# Minibinder interface with a Bacteroidales sigma-70 family factor

The binder covers a mostly helical surface of a sigma-70 family RNA polymerase sigma factor from Bacteroidales, where aromatic and aliphatic side chains lie among charged ones. The starting design has 65 residues and meets this surface mainly through helix 3, with a smaller contribution from helix 1.

Target sequence: MQEISFRDNILPLKDKLFRLALRIMFDRAEAEDIVQDALIKVWNKRDEWGELESIEAYCLTVVRNLAIDRSQKKEVQNLTLTPETQEMPDAQTPESQFERNEQFQLVHRLVNELPEKQRTIVQLRDIEGKSYKEIAGVLGITEEQVKVNLFRARQRIKLKYSEINDYGL

Starting binder: SLDEFIDEIFEILREASRSSGGRYRRLVRIAERKTRRYLRRSGLSEYDRIMARFLLFYIRVVYER

This is the structural model for those sequences.
């Protein structure tokens, strides 16, 4: 019994896939686009579904990869089209200040620059609050591996943050 | 709103950065507690919840304790 149905096995994952994409993108519309693109990509590989040990793990991997690629591309695009369109920033919007707070944006960037596994674990544990057991099950690793990756990720972010905001150290 | 809340927390954290000893620790604890309380609100959108959890992570990683 190895029949995987898009309607029964993949569509119910949609909310979980969206939440993963949202944690990486921090943008609802972009997260929705990522999930749509991921579902199409998964569908196009339907002849290979029977060889997967976990269709859920596969879908999560596809979403994660697309979201990471999209977030890196977004940062480059923001840098290339600034001169004339940026000369009149809206001076009336306090929300713009929050979106451009240097320290908050730096930590967000550092999380997104983590190696893929560490980034996913930080997102699930520290951002969504999932248990070590849940994360281990989703990623197909041990709870001990979750703990080690989480520790390393947090240490890496802390170190890099200090290096960028340090006054000479 | 979420933006107003995050601005409030950053103001507390900026004041903590200008403080030392017990005042520093108190201000960081206040920021963390306020963020946890915000997360307990009913009716938060998924975006608001994700951003507030990220803010909580930011406080814990950057300000240590």
């Amino acid at each position: 019994m190895q029949e995987i149905s898009f309607r029964d096995n993949i569509l119910p994952l949609k909310d979980k896939l969206f939440r993963l994409a949202l944690r990486i993108m921090f943008d609802r519309a972009e997260a929705e686009d990522i999930v749509q693109d991921a579902l199409i990509k998964v569908w196009n590989k339907r002849d290979e579904w029977g060889e997967l040990e976990s269709i859920e793990a596969y879908c999560l991997t596809v979403v994660r990869n697309l979201a990471i690629d999209r977030s890196q591309k977004k940062e480059v695009q923001n840098l290339t089209l600034t001169p004339e369109t940026q000369e009149m920033p809206d001076a009336q919007t306090p929300e713009s200040q929050f979106e451009r707070n240097e320290q908050f944006q730096l930590v967000h960037r550092l999380v997104n620059e983590l190696p893929e596994k560490q980034r996913t674990i930080v997102q699930l544990r520290d951002i969504e609050g999932k248990s070590y057991k849940e994360i281990a099950g989703v990623l197909g690793i041990t709870e001990e591996q979750v703990k080690v990756n989480l520790f390393r990720a947090r240490q890496r972010i802390k170190l890099k943050y200090s290096e960028i905001n340090d006054y000479g150290l | 709103s979420l933006d107003e809340f995050i601005d409030e927390i950053f103001e507390i954290l900026r004041e903590a950065s200008r403080s030392s000893g017990g005042r520093y620790r108190r201000l960081v604890r206040i920021a963390e507690r306020k963020t946890r309380r915000y997360l307990r609100r009913s009716g938060l959108s998924e975006y608001d919840r994700i951003m507030a959890r990220f803010l909580l992570f930011y406080i814990r990683v950057v300000y240590e304790r």

All structures and outcomes here are computed predictions, untested by experiment. Mutations are made on the working design, the best binder so far, and carry forward only when they improve on it.

## The aromatic center

Compared with the working design, the binder carrying Phe54Leu shows a predicted loss of affinity. Phe54, on helix 3, lies against target Phe26, Phe104, Val107, His108 and Ile127. With leucine the binder has no reliable placement, suggesting that the smaller side chain cannot fill this broad site.

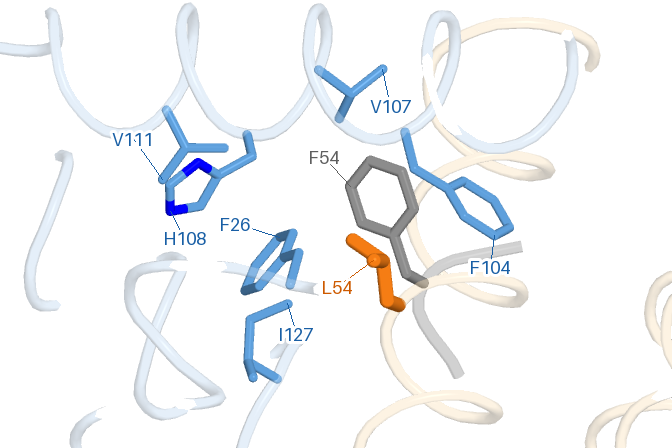
Phe54Leu, with the old side chain gray, the new one orange and target residues, including Phe26, Phe104 and Ile127, blue. Each close-up shows one of several predicted models, with close polar atoms joined by dashes; the discussion ignores those that don't recur across predictions.

Introduced into the working design, Phe10Trp produces a loss in predicted binding. Phe10 reaches from helix 1 to target Asn101 and Phe104. The modelled complex becomes uncertain with tryptophan, whose larger ring may not fit there.

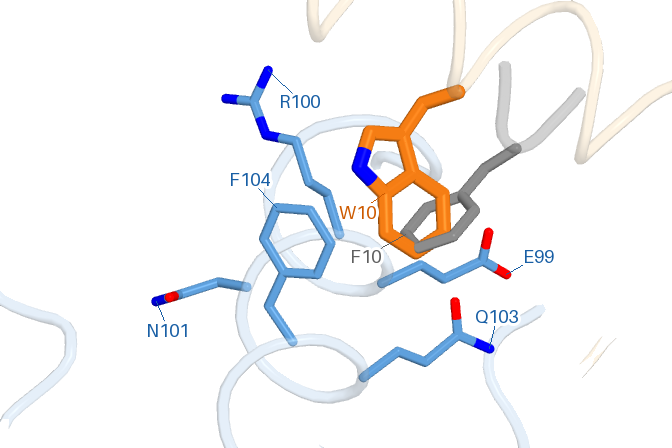
Phe10Trp beside target Arg100, Asn101 and Phe104.

In the Ile6Leu+Ile50Met+Phe57Val design, modelled binding is about as strong as in the working design, but the binder sits differently. Its residue 50 moves from target Leu22 and Arg23 to Val107, Leu110, Ile157 and Tyr161, while residue 57 leaves the pocket around target Val111 for Arg100 and Phe104. On helix 1, Leu6 meets target Asp126, where isoleucine had no stable partner. The individual effects cannot be separated, and the combination is not kept.

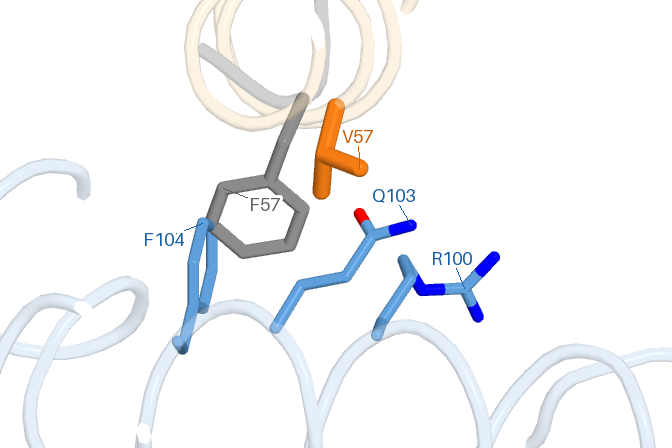
Phe57Val near target Arg100, Gln103 and Phe104, with the old binder overlaid on the new pose.

Taken alone, Phe54Tyr is expected to leave binding about as tight as in the working design. The ring still meets target Phe26, Phe104 and Ile127 but gives up Val107 and His108, and binder Phe10 and Leu55 lose touch with target Phe104. Retaining a ring seems sufficient here, though it brings no gain, so Phe54 stays.

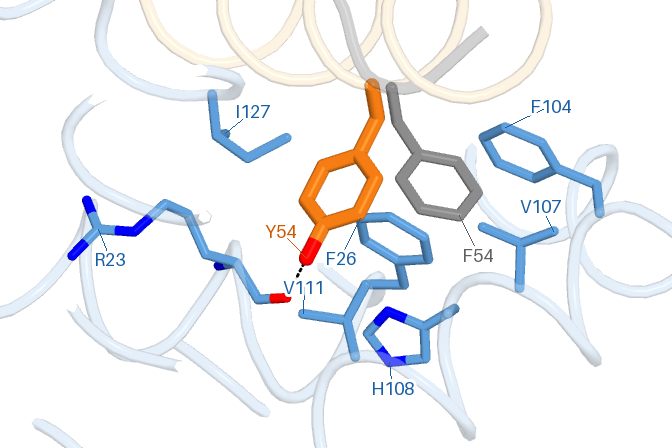
Phe54Tyr among target Phe26, Phe104, His108 and Ile127.

Phe57Val by itself is estimated to diminish binding. Phe57, on helix 3, occupies a largely aliphatic pocket formed by target Val107, Val111, Val122, Asp126, Ile127 and Ile157. Valine is probably too short to fill it, and no convincing complex emerges.

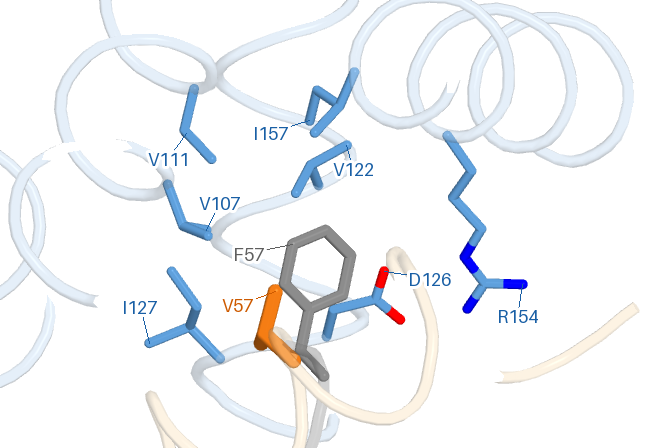
Phe57Val with target Val107, Val111, Val122 and Ile157.

## Helix 3 at the charged rim

Relative to the working design, the binder carrying Tyr47Phe shows lower predicted affinity. Tyr47 rests on target Leu22, and without its hydroxyl the binder's position is uncertain. That contact does not explain the loss, since phenylalanine keeps the ring.

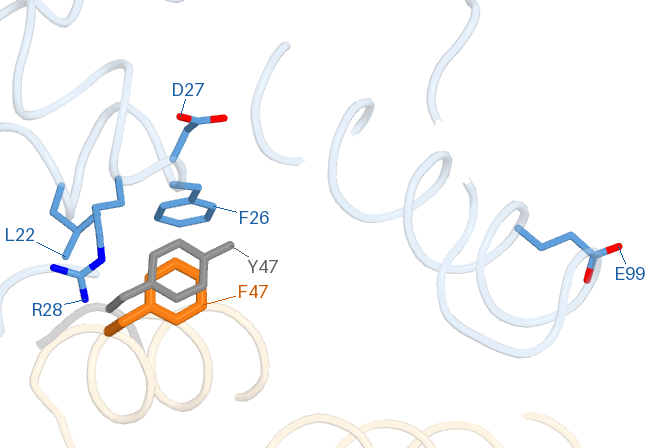
Tyr47Phe near target Leu22, Phe26 and Asp27.

Placed in the working design, Ile50Met produces a large gain in predicted binding. Isoleucine contacts target Leu22 and Arg23, whereas methionine spans Arg19 and Ile127. Binder Arg53 also gains contact with target Gly129, and binder Tyr58 forms a hydrogen bond to target Gln103. The longer, unbranched side chain may let helix 3 settle more snugly. Met50 carries forward.

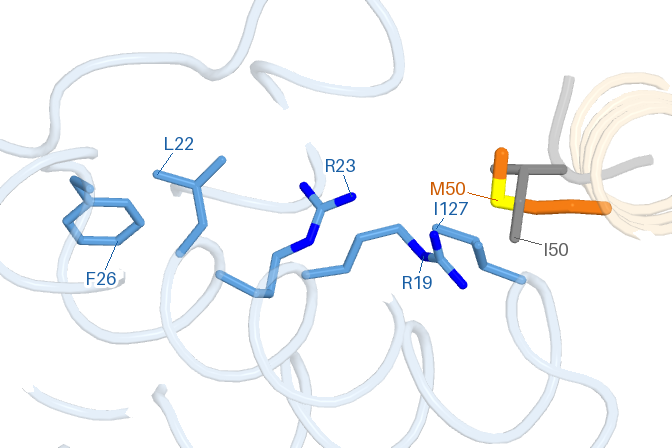
Ile50Met with target Arg19, Leu22, Arg23 and Ile127.

In the Arg53Lys design, computed binding is far weaker than in the working design. Arg53 lies along target Ile127, Glu128 and Gly129, where a helix ends in a loop. Lysine preserves the charge but yields no dependable pose, which points to a role for arginine's reach or its flat guanidinium group.

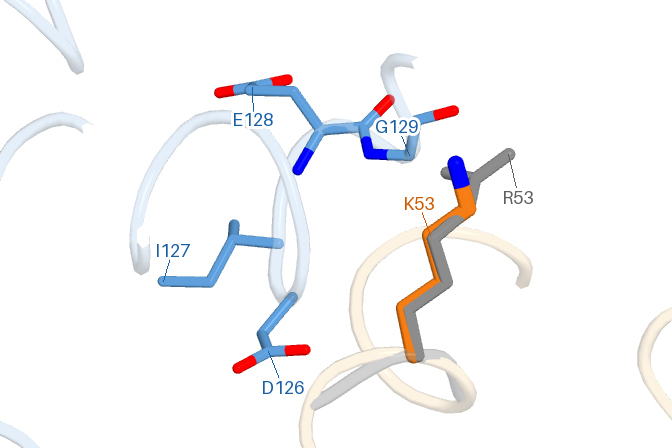
Arg53Lys, overlaid on the earlier pose, beside target Ile127, Glu128 and Gly129.

Taken together, Met51Asn+Arg53Ala+Arg60Leu are expected to make the binder hold less tightly than the working design. Residue 51 loses target Phe104, residue 53 retains only Ile127, and residue 60 no longer sits by the like-charged Arg154. The binder shifts, with its Arg49 forming a salt bridge to target Glu128 but approaching Arg19, and its Tyr58 hydrogen bonding to target Tyr161. Lost packing may outweigh the new polar contacts, though no single mutation can be blamed.

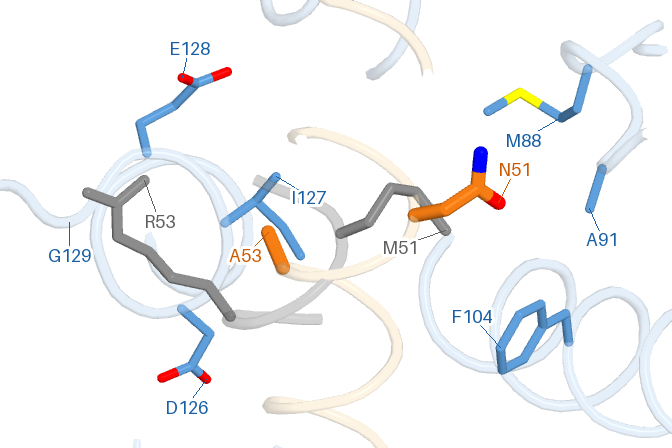
Arg53Ala and Met51Asn with target Phe104, Ile127 and Glu128.

## Helix 1 and the far end of helix 3

Asp3Trp is estimated to reduce binding. Asp3, early in helix 1, only grazes target Gln97 and Arg100, while tryptophan leans on Arg100. The added packing may not repay the loss of a negative charge, which suits both a helix start and a nearby arginine.

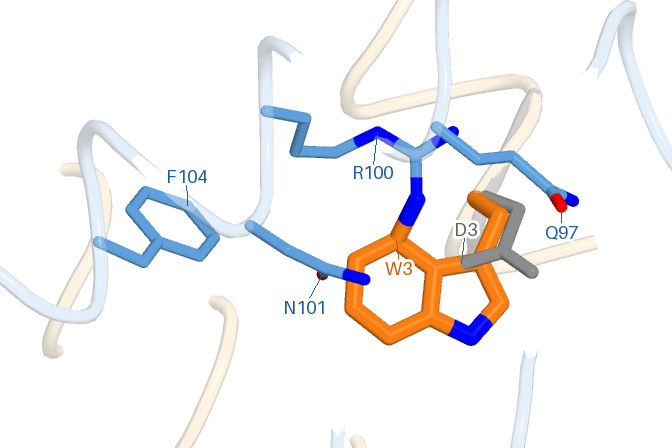
Asp3Trp near target Gln97 and Arg100, with the old binder overlaid on the new pose.

Compared with the working design, the binder carrying Glu4Arg shows a large predicted loss of affinity. Neither side chain at this helix 1 position makes lasting contact with the target, although binder Met50 loses target Arg19. The charge reversal may act indirectly, but the contacts do not account for so large an effect.

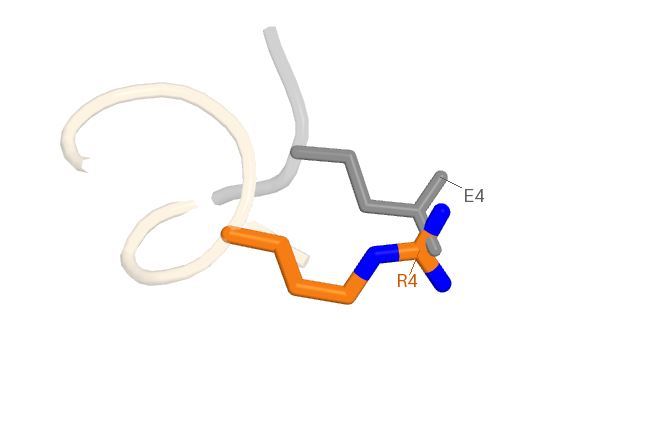
Glu4Arg, with no target residue near enough to draw.

Introduced into the working design, Ile6Leu+Tyr58Phe+Arg60Ala produces a gain in modelled binding. Residue 6 lets go of target Arg100. Phe58 loses the hydrogen bond to target Gln103 but still lies against Gln103, Phe104 and Val107. Ala60 removes a positive charge near target Arg154, and its backbone hydrogen bonds to Lys158. Binder Glu46 also approaches the like-charged target Glu128. The gain belongs to the set, and all three mutations carry forward.

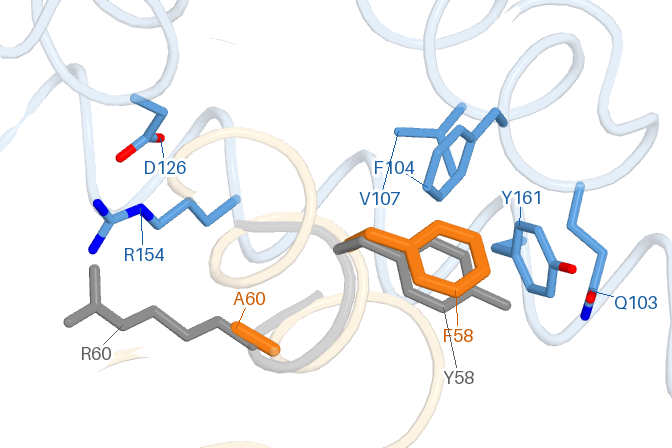
Tyr58Phe and Arg60Ala with target Gln103, Phe104, Val107 and Arg154.

In the Phe10Met design, predicted binding is stronger than in the working design. Methionine keeps the contact with target Phe104. Binder Met51 switches from target Phe104 to Phe98, which binder Phe54 now also reaches, while binder Phe57 loses target Arg154. A flexible side chain may leave room for the target's aromatic rings to nestle closer. Met10 carries forward.

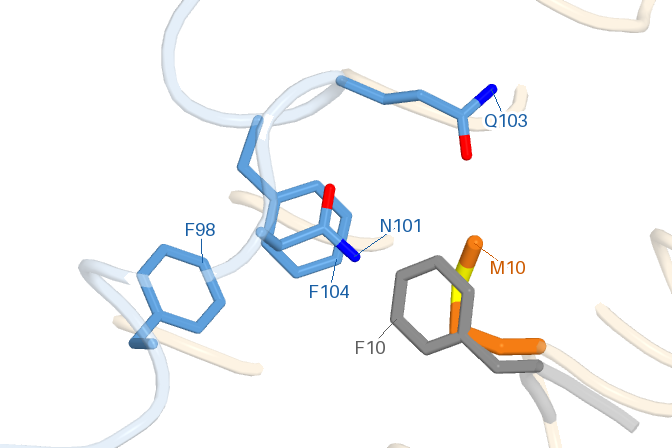
Phe10Met beside target Phe98, Asn101 and Phe104.

Taken alone, the Ala60Arg reversion is expected to bind about as tightly as the working design. Alanine only brushes target Lys158, whereas arginine lies against Arg154, where packing may offset repulsion. This hints that removing Arg60 was not the main source of the earlier gain. Ala60 stays.

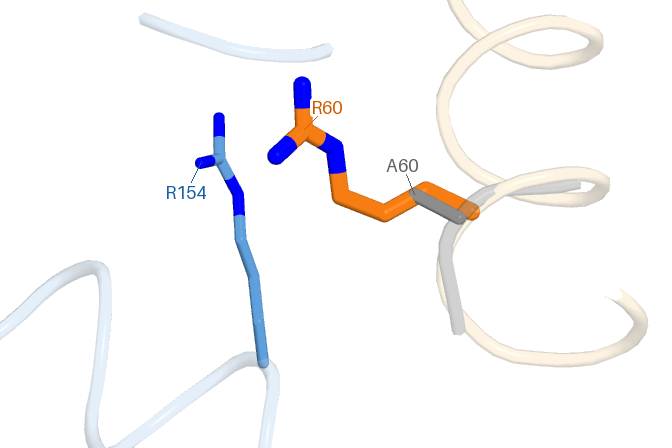
Ala60Arg next to target Arg154.

## The target-facing side of helix 3

Arg53Leu+Phe57Tyr+Phe58Leu is estimated to diminish binding greatly. The original side chains cover, respectively, target Ile127 to Gly129, the pocket around Val111, and the patch around Phe104. The mutated binder cannot be placed reliably. Losing the arginine, burying a hydroxyl and removing a ring could each contribute.

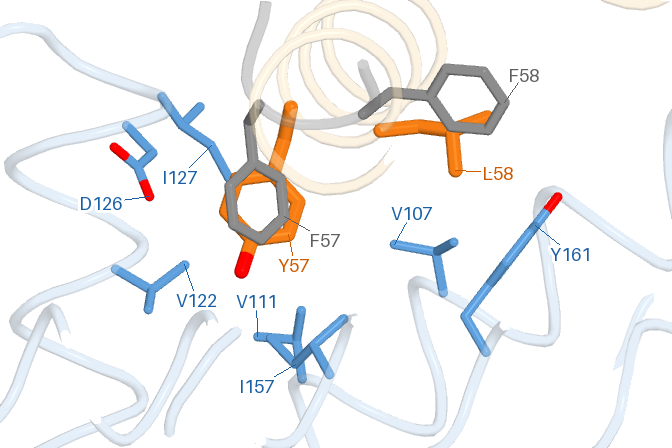
Phe57Tyr and Phe58Leu with target Val107, Val111, Val122 and Tyr161.

Against the current working design, the binder carrying Phe54Tyr shows a predicted loss of affinity. Tyrosine hydrogen bonds to target His108 and trades Phe98 and Val107 for Phe26 and Val111. Helix 1 gains contacts at target Ser96 and Gln97, but binder Asp3 nears the like-charged target Glu99. Binder Met10 and Leu55 lose target Phe104, and binder Phe58 loses Val107. The hydroxyl, tolerated earlier, now appears to disturb more packing than it repays.

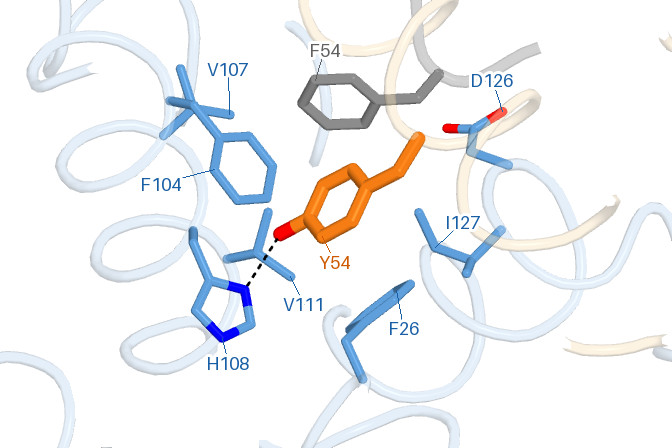
Phe54Tyr with target Phe26, Phe104, His108 and Val111.

Added to the working design, Met10Phe+Phe58His+Glu64Gly produces a large loss in computed binding. Beforehand, binder Met10 and Phe58 share target Phe104, and the backbone of binder Glu64, in the terminal loop, hydrogen bonds to target Lys158. Afterward no trustworthy pose remains. Met10Phe undoes a favorable mutation, histidine is more polar and glycine may loosen the terminus, but their shares are unknown.

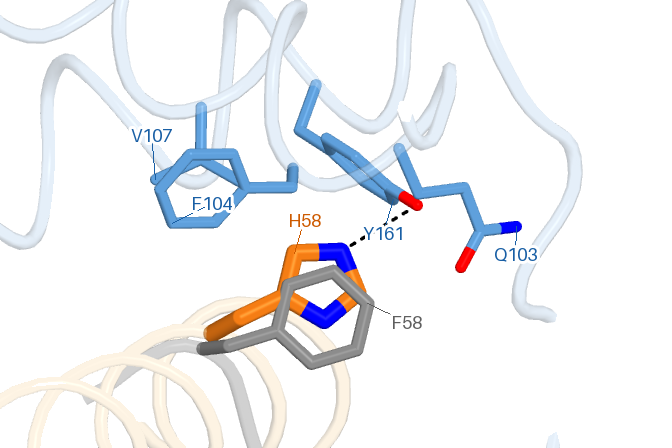
Phe58His near target Gln103, Phe104 and Val107.

## The whole interface

The best design overall carries Ile6Leu+Phe10Met+Ile50Met+Tyr58Phe+Arg60Ala. Its interface is confidently modelled, and its predicted binding is far better than that of the starting design.

Final binder: SLDEFLDEIMEILREASRSSGGRYRRLVRIAERKTRRYLRRSGLSEYDRMMARFLLFFIAVVYER

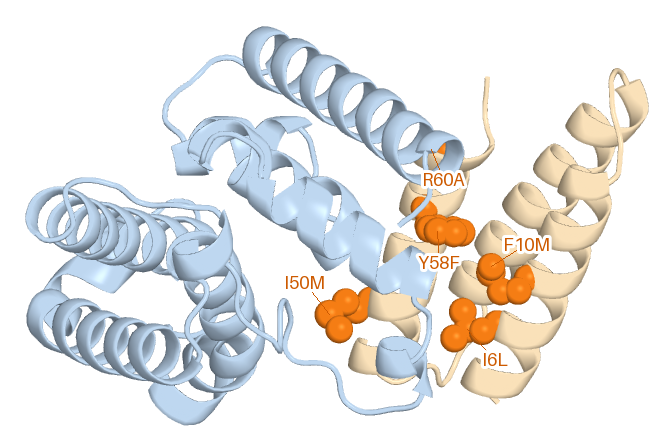
The final complex, with the target pale blue, the binder pale orange and side chains that differ from the start as orange spheres.

The predictions favor a hydrophobic face on binder helix 3, with Phe54 against target Phe98, Phe104 and Ile127, Phe57 in the valine-lined pocket, and Phe58 over target Gln103 and Val107. Around these rings they favor flexible methionines, at position 50 between target Arg19 and Ile127 and at position 10 beside target Phe104. Position 53 does best as arginine along target Ile127 to Gly129, while position 60 accepts alanine or arginine.

They argue against smaller aliphatic residues at binder positions 54 and 57, tryptophan at 10 and lysine at 53, and tyrosine at 54 is neutral at best. They also favor retaining binder Asp3, Glu4 and Tyr47, where the tested mutations cost predicted binding despite little or no direct contact with the target.